The site on this target, a GatB/YqeY domain-containing protein, poses a mixed chemical problem. It is almost entirely helical, and its methionines and branched hydrophobic residues lie among lysines, arginines and glutamates, so an antibody has to cover the greasy patches while accommodating the charges beside them. All structures and changes in binding described here come from a computational model, and none has been observed experimentally.

The target sequence is: MLSADRIKAEMVAAMKSGDALKVSVLRMLISALGYKQIDVQRDLTDEDVTVVVQNEAKKRREAIESFAKAGRTESVAKEKRELEILQAYLPK

The starting antibody Fv is: VH: QVQLLESGGKLVKPGGSLRLSCAASGFNFLVDEMIWIRQAPGKGLEWISYILPMGDLTIYADSLMGRFTISRDNAKNSLYLQMNSLRTEDTAVYYCARLRLGRDERTGSEIQYFHWGQGTLVTVSS VL: DIVMTQSPLSLPVTPGEPASISCRSSQSLLDKGGNNYLEWYLQKPGQSPQLLIYLSSNRASGVPDRFSGSGSGTDFTLKISRVEAEDAGVYYCMQNLRAPITFGGGTKVEIK

This is the structural model for those sequences.
Amino acid sequence: MLSADRIKAEMVAAMKSGDALKVSVLRMLISALGYKQIDVQRDLTDEDVTVVVQNEAKKRREAIESFAKAGRTESVAKEKRELEILQAYLPK
Amino acid sequence: QVQLLESGGKLVKPGGSLRLSCAASGFNFLVDEMIWIRQAPGKGLEWISYILPMGDLTIYADSLMGRFTISRDNAKNSLYLQMNSLRTEDTAVYYCARLRLGRDERTGSEIQYFHWGQGTLVTVSS
Amino acid sequence: DIVMTQSPLSLPVTPGEPASISCRSSQSLLDKGGNNYLEWYLQKPGQSPQLLIYLSSNRASGVPDRFSGSGSGTDFTLKISRVEAEDAGVYYCMQNLRAPITFGGGTKVEIK
């Protein structure tokens, strides 16, 4: 199961290695985890974290469809790269 | 209106301790990454530390060698810097900053940059 | 750590004339996504630093269009097309590619 602490640790590692896209994606994910914690008013479980990651991935899939309809090829490619990073945190 | 207001800077003798505060308003403090940066008089800018959202995961500049501790109190929307074993070379204006994180939905363009407070002066002198 | 080197250290300028400031990094700031993680700040006397340019070439909100940033990889330039008296201060470049973030030594722009 994926934990919020693991996601934070991986962001710090990405910051040190200069993996800027991964840092950007994980910052957005950690922000979404923070909003989830505000909503539930307790520490997040691994199941909570999985739901948040799934929702963030869904946002990228929806953005891919929208940008594709608008003919925005570079935006589609960027959203796909972000989706790949998020998918690494989802169960098989 | 986003505001960051540092306080606690004062004259301290070498070897002393001091705690700086940064009061945050106008944004969801819990979800933002925060940093401390300092600037010695007439000198350039030096990063001190990061603290990540929601917790205590922190990164420090090696030059501080464990003398400073960053922390946050999310219930009070406050960031802290505990400074121990102060030296004259720690004399500086200390700034807190929050990472502004955003994305233009229309273009997908990334927005990530630091929003700075006003600073508080720490003077370490006999 | 990525070392940031600015030149010149001091730049006296007559109002209305152009100014150019150079920043060089010890490592490339270009990521695989095509972005250069380089920011420019102006610190006016008695003030905190204010953001001028992010991602090497994007003007921050409210920054006049006389300011422009360019460059890629390890070499970056900030240009002011027509310097005004209010542009006096110390300019810093900063990299935000790799922790720890690091700053250039500053360029003091003085109005003559």

Numbering is sequential along each chain. Antibody residues are marked heavy or light, and the rest belong to the target. At the start, heavy CDR1 lies against the target's G34, Y35 and I38, and heavy CDR2 covers the stretch from K8 to M15. Heavy E33 and Q112 converge on the target's R27, while the light chain meets M15 to A20. Each mutant is built on the best design so far, the working design.

The first mutant is heavy L101Q/E110N. The leucine rests on the target's R27 and M28, and the glutamate only grazes S24. Predicted affinity is higher, and this becomes the working design. Heavy Q101 keeps the leucine's contacts and adds S24, heavy N110 hydrogen-bonds to S24, K78 and E82, and the backbone of heavy G108 bonds to K78, although heavy Q112 loses its bond to R27 in this model. Neutral amides plausibly suit a surface carrying both charges, but the two contributions cannot be separated.

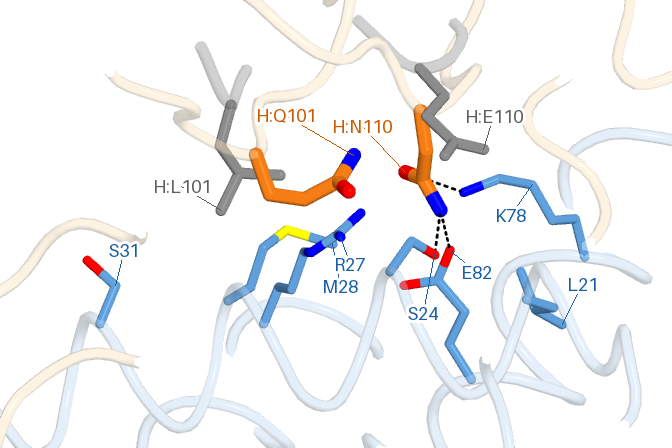
Heavy L101Q/E110N near the target's S24, R27, M28, K78 and E82, with old side chains gray, new ones orange and target residues blue. Here and below, any dashes link polar atoms that lie close in one sampled model; the text goes by what most predictions agree on, which may be fewer bonds.

Heavy P53A with light R98K alters a proline lying on the target's I30 and an arginine that hydrogen-bonds to the backbone of K16 and S17. Predicted affinity is essentially unchanged, and neither mutation is kept. The alanine hardly reaches I30, while the lysine lies along K16, S17 and G18 without the hydrogen bonds, which may therefore be replaceable by simple contact.

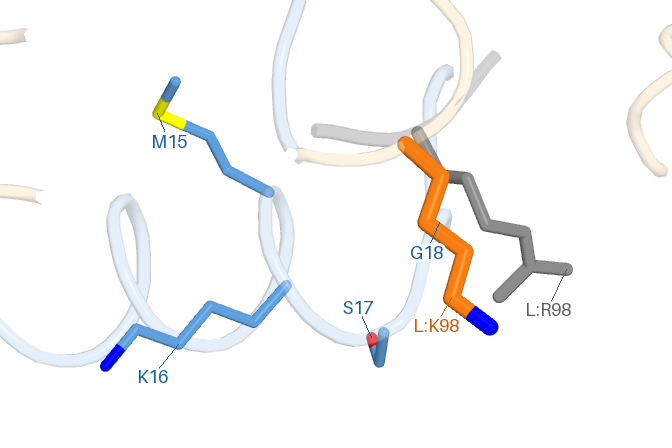
Light R98K beside the target's K16, S17 and G18.

Light L97F/R98K pairs that lysine with a change to the leucine sitting on the target's G18. The pair is predicted to strengthen binding and is carried forward. Light F97 spans G18 and A20, and light K98 again follows K16 to G18. Glycine and alanine leave room for a ring to lie close to the backbone, a possible source of the gain, though the phenylalanine is not tested alone.

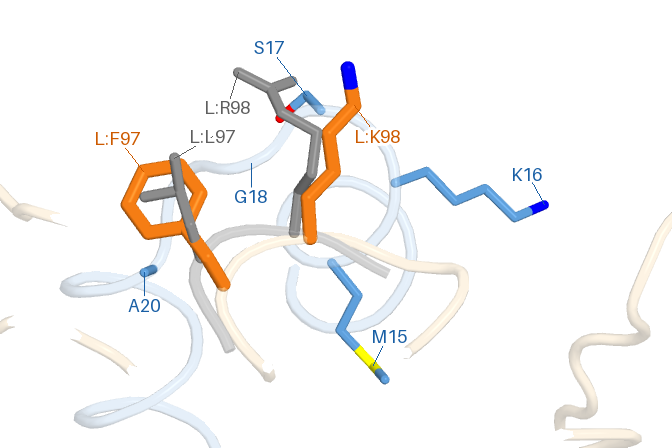
Light L97F/R98K at the target's M15 to G18 and A20.

Heavy T107D/S109G changes two CDR3 residues, the threonine brushing the target's F67, R72 and S75 and the serine brushing K78. The mutations are predicted to be tolerated, with no gain, and are set aside. The aspartate only skims F67 and the glycine makes no lasting contact, so these side chains probably contribute little.

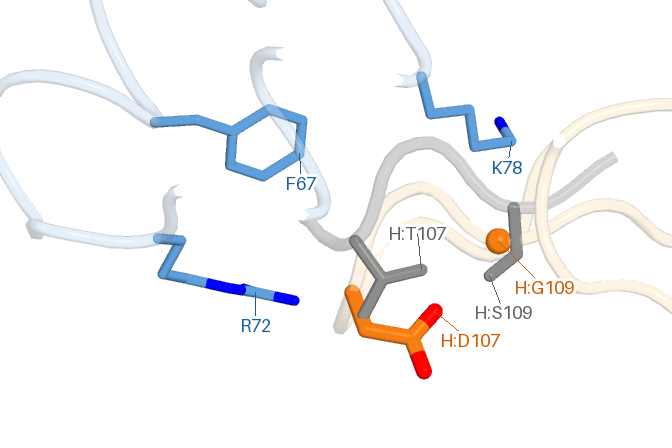
Heavy T107D/S109G with the target's F67, R72 and K78.

Heavy N110D comes with light F97L/K98R, which restores the original light residues. In the working design the asparagine bonds to the target's S24 and touches M28, while the light pair covers K16 to G18 and A20. Predicted binding is about level, so the working design stands. Heavy D110 forms a salt bridge with K78, light L97 touches A20, and light R98 bonds to the S17 backbone. The salt bridge may offset the reversion, or the light pair may matter less than it seemed.

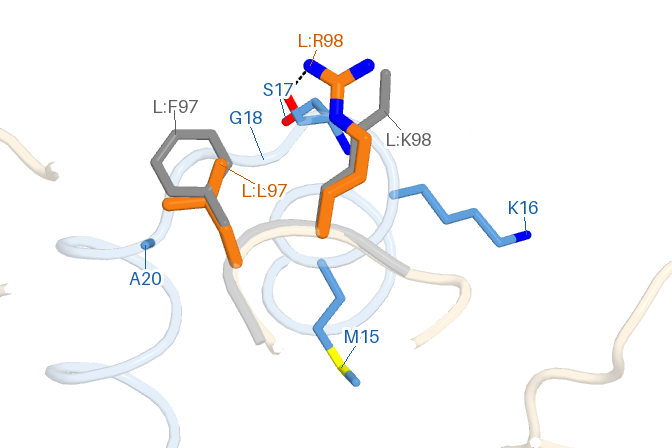
Light F97L/K98R next to the target's M15 to G18 and A20.

Heavy R106E/N110P reverses the charge of an arginine that grazes the target's F67 and R72, and removes the asparagine bonded to S24. This is expected neither to help nor to hurt, and is not adopted. The glutamate stays peripheral, and the proline merely brushes S24 and M28. The asparagine's hydrogen bonds thus look dispensable, which cautions against crediting them with the first mutant's gain.

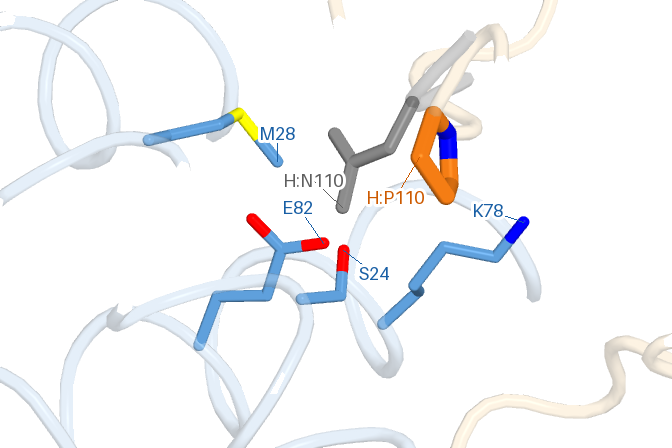
Heavy N110P among the target's S24, M28, K78 and E82.

In heavy D56F/I59L, the outgoing aspartate pairs with the target's K8 but also sits near D5, and the isoleucine lies on V12, M15 and K16. Predicted affinity hardly moves, and the working design is retained. The phenylalanine finds no stable partner, and the leucine only skims K16. Relief of the repulsion from D5 might balance the lost contacts.

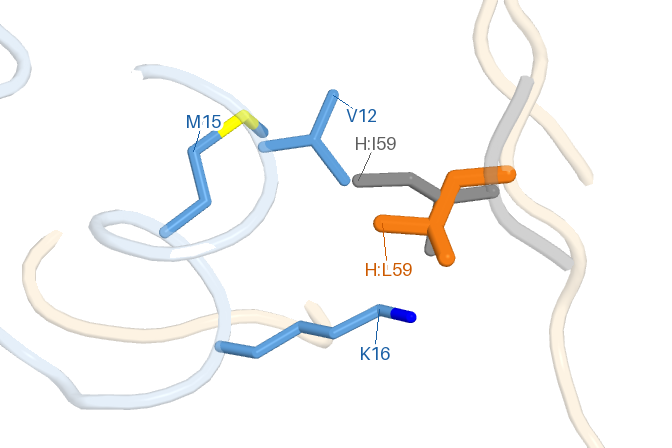
Heavy I59L opposite the target's V12, M15 and K16.

Heavy L52A/G108T/S109R replaces a leucine on the target's K8 and V12, a glycine whose backbone bonds to K78, and the serine beside it, which grazes K78. The predicted result is a draw, and none is kept. Heavy A52 and R109 make no steady contact, but heavy T108 preserves the backbone bond, leans on F67 and hydrogen-bonds to E79. A gain in CDR3 could be cancelling a loss in CDR2.

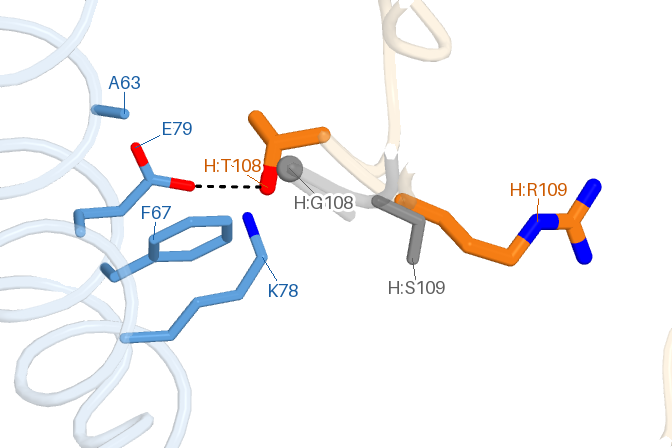
Heavy G108T/S109R with the target's A63, F67, K78 and E79.

Heavy G102Y is combined with light N35Q/S56A. Of the old residues, only the light asparagine reaches the target, and it just grazes K78. This combination is predicted to be advantageous and becomes the working design. Heavy Y102 brushes M28, neither new light residue has a steady contact, and heavy R103 moves off M28. The contacts do not explain the gain; replacing a glycine might restrain CDR3, but that is conjecture.

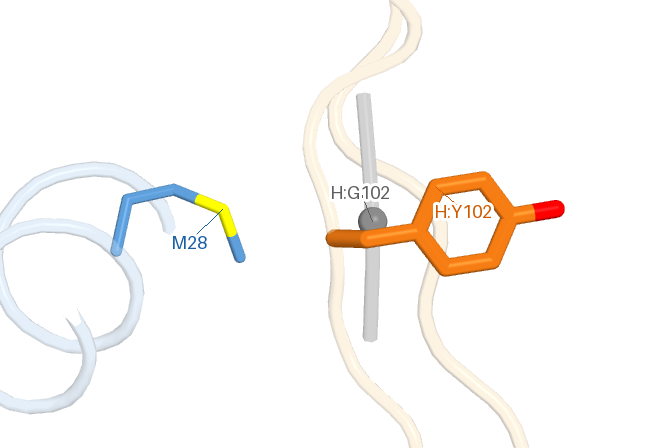
Heavy G102Y near the target's M28.

Heavy P53A/Q112L changes the proline on the target's I30 and a glutamine that, in this working design, hydrogen-bonds to R27. Predicted affinity is lower, and the mutant is dropped. The leucine lies against R27 but cannot bond to it. Heavy Q101 gains bonds to S24, while heavy L99 loses R27 and heavy R103 loses its packing with R60. Since heavy P53A appeared earlier without a penalty, suspicion falls on the leucine.

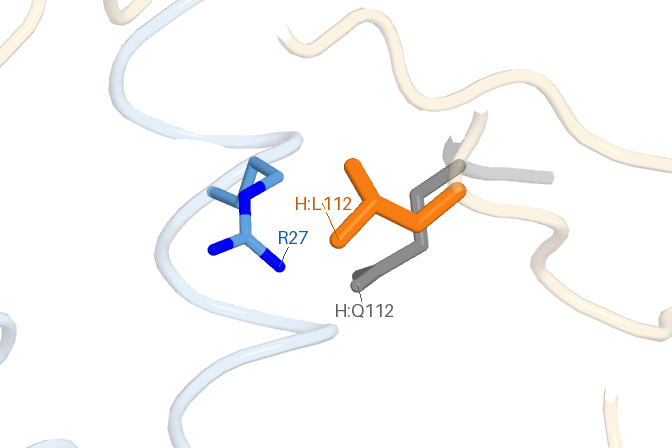
Heavy Q112L beside the target's R27.

Heavy N28P/G55S/Q112L involves an asparagine resting on the target's Y35, a glycine just reaching K8, and the same glutamine at R27. The set is predicted to weaken binding and is discarded. The proline holds Y35, the serine settles against K8, and the heavy M54 backbone gains a bond to K8. The likelier trouble is at R27, which again loses both its hydrogen bond from this position and its contact with heavy L99.

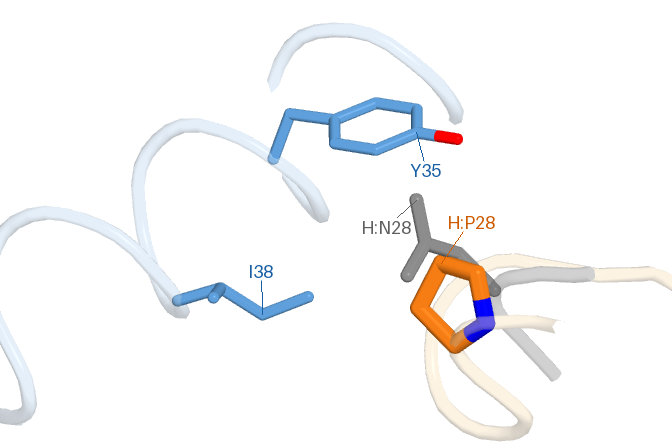
Heavy N28P with the target's Y35 and I38.

Heavy Q112L is next paired with light N96Y, so both outgoing amides neighbor the target's R27, one bonded to it and the other barely in contact. This is expected to hurt, and the working design stays. The tyrosine makes no lasting contact, heavy L99 leaves R27, and light D31 comes away from A20 and L21. An arginine's guanidinium group needs hydrogen-bond acceptors, and the leucine's lack of one is a plausible common cause.

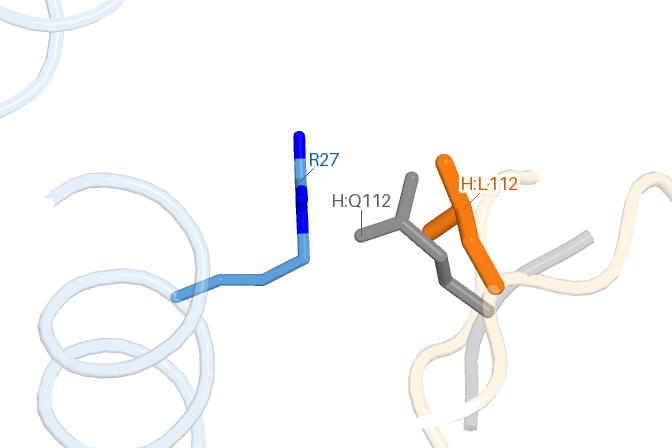
Heavy Q112L and the target's R27.

Heavy G55S/R106E alters two residues with only glancing contacts, to the target's K8 and F67 respectively. Predicted affinity is about the same, and neither is retained. The serine again meets K8, as does the heavy M54 backbone, while the glutamate skims F67 and R72. The added contact seems worth little, and the serine is an unlikely cause of the earlier loss.

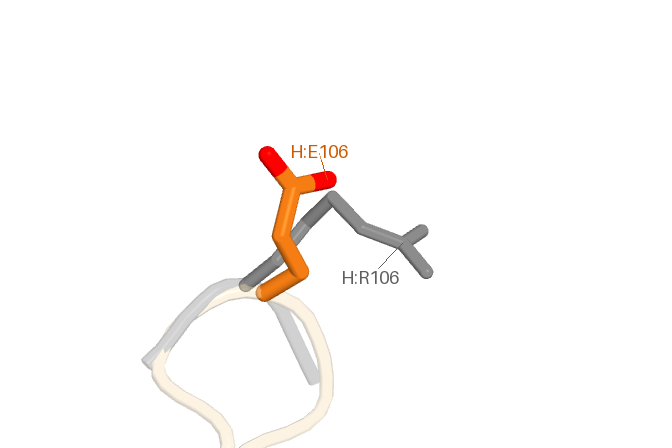
Heavy R106E, with no target residue close enough to be drawn.

Heavy N28P/P53A changes the residues lying on the target's Y35 and I30. The pair is predicted to be tolerated but offers no advantage, so it is left out. The proline keeps Y35, and as the alanine withdraws from I30, heavy L52 picks up I30 and gives up V12. This hydrophobic patch appears able to repack, which further implicates heavy Q112L in the losses.

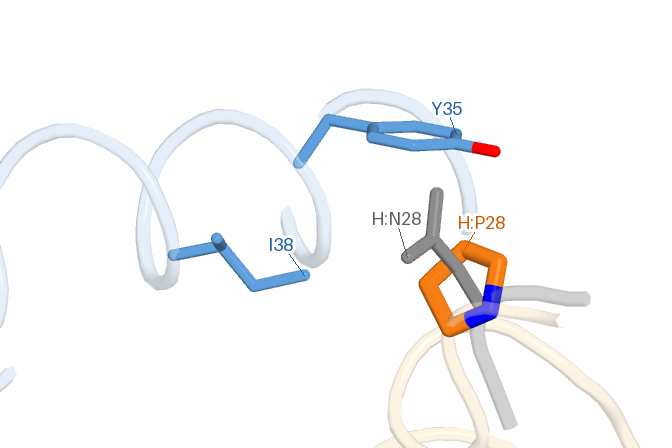
Heavy N28P against the target's Y35 and I38.

Heavy E105P/S109N/Q112L removes a glutamate salt-bridged to the target's K59, a serine now without steady contact, and the glutamine bonded to R27. The mutant is predicted to be damaging and is rejected. The proline grazes F67, the asparagine grazes K78, and the leucine rests on R27. New hydrogen bonds from heavy R100 to Y35 and heavy Q101 to S24 apparently fail to compensate for the lost polar pairings.

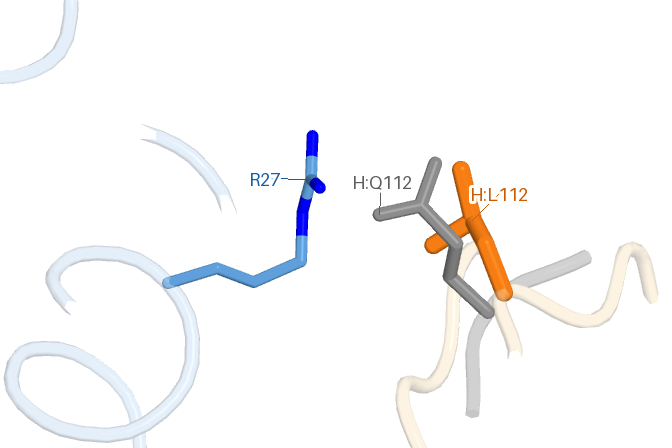
Heavy Q112L next to the target's R27.

Heavy P53A/E105P/Q112L changes the residues that meet the target's I30, K59 and R27. Predicted affinity falls, leaving the working design in place. The alanine and proline make only glancing contacts, and the leucine again touches R27 while heavy L99 loses it. Every mutant carrying heavy Q112L is predicted to bind less well, a strong hint even though it never appears alone. Heavy E105P occurs only alongside it, so the value of the K59 salt bridge is unresolved.

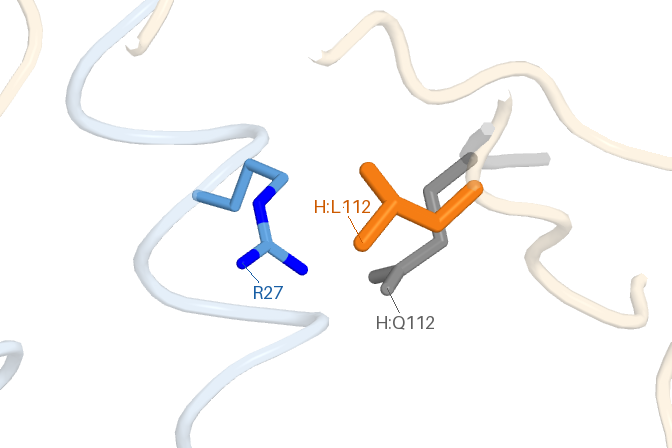
Heavy Q112L facing the target's R27.

The best design overall carries heavy L101Q/G102Y/E110N and light N35Q/S56A/L97F/R98K. Its predicted affinity is far higher than that of the starting antibody, and its interface is modelled with confidence.

Its sequence is: VH: QVQLLESGGKLVKPGGSLRLSCAASGFNFLVDEMIWIRQAPGKGLEWISYILPMGDLTIYADSLMGRFTISRDNAKNSLYLQMNSLRTEDTAVYYCARLRQYRDERTGSNIQYFHWGQGTLVTVSS VL: DIVMTQSPLSLPVTPGEPASISCRSSQSLLDKGGQNYLEWYLQKPGQSPQLLIYLASNRASGVPDRFSGSGSGTDFTLKISRVEAEDAGVYYCMQNFKAPITFGGGTKVEIK

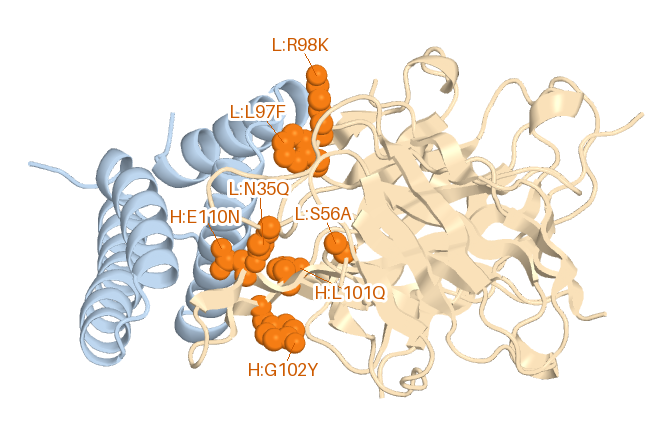
The final complex, with the target pale blue, the antibody pale orange and the side chains that differ from the start as orange spheres.

The predictions favor a binder that gives the target's R27 polar partners, here the carboxylate of heavy E33 and the amide of heavy Q112, with heavy L99 alongside. Hydrophobic side chains at heavy 30, 31, 50, 52 to 54, 57 and 59 cover the target's M11, V12, M15 and I30 to I38. Those that were changed appear to have some latitude, and the others are untested.

Near the target's S24 and M28, the favored design has amides at heavy 101 and 110, although 110 also accepts aspartate or proline in the combinations tried. Heavy R103 pairs with the target's E79 and E82, and heavy E105 with K59. Around the target's G18, the predictions tentatively favor an aromatic at light 97 with lysine at 98, next to the backbone bond from light A99 to M15. Tyrosine at heavy 102 with glutamine at light 35 and alanine at light 56 is favored as a set, for reasons the contacts leave open. Changes at heavy 106, 107 and 109 bring no predicted benefit, and the main thing to avoid is trading the hydrogen-bond acceptor at heavy 112 for a hydrocarbon such as leucine.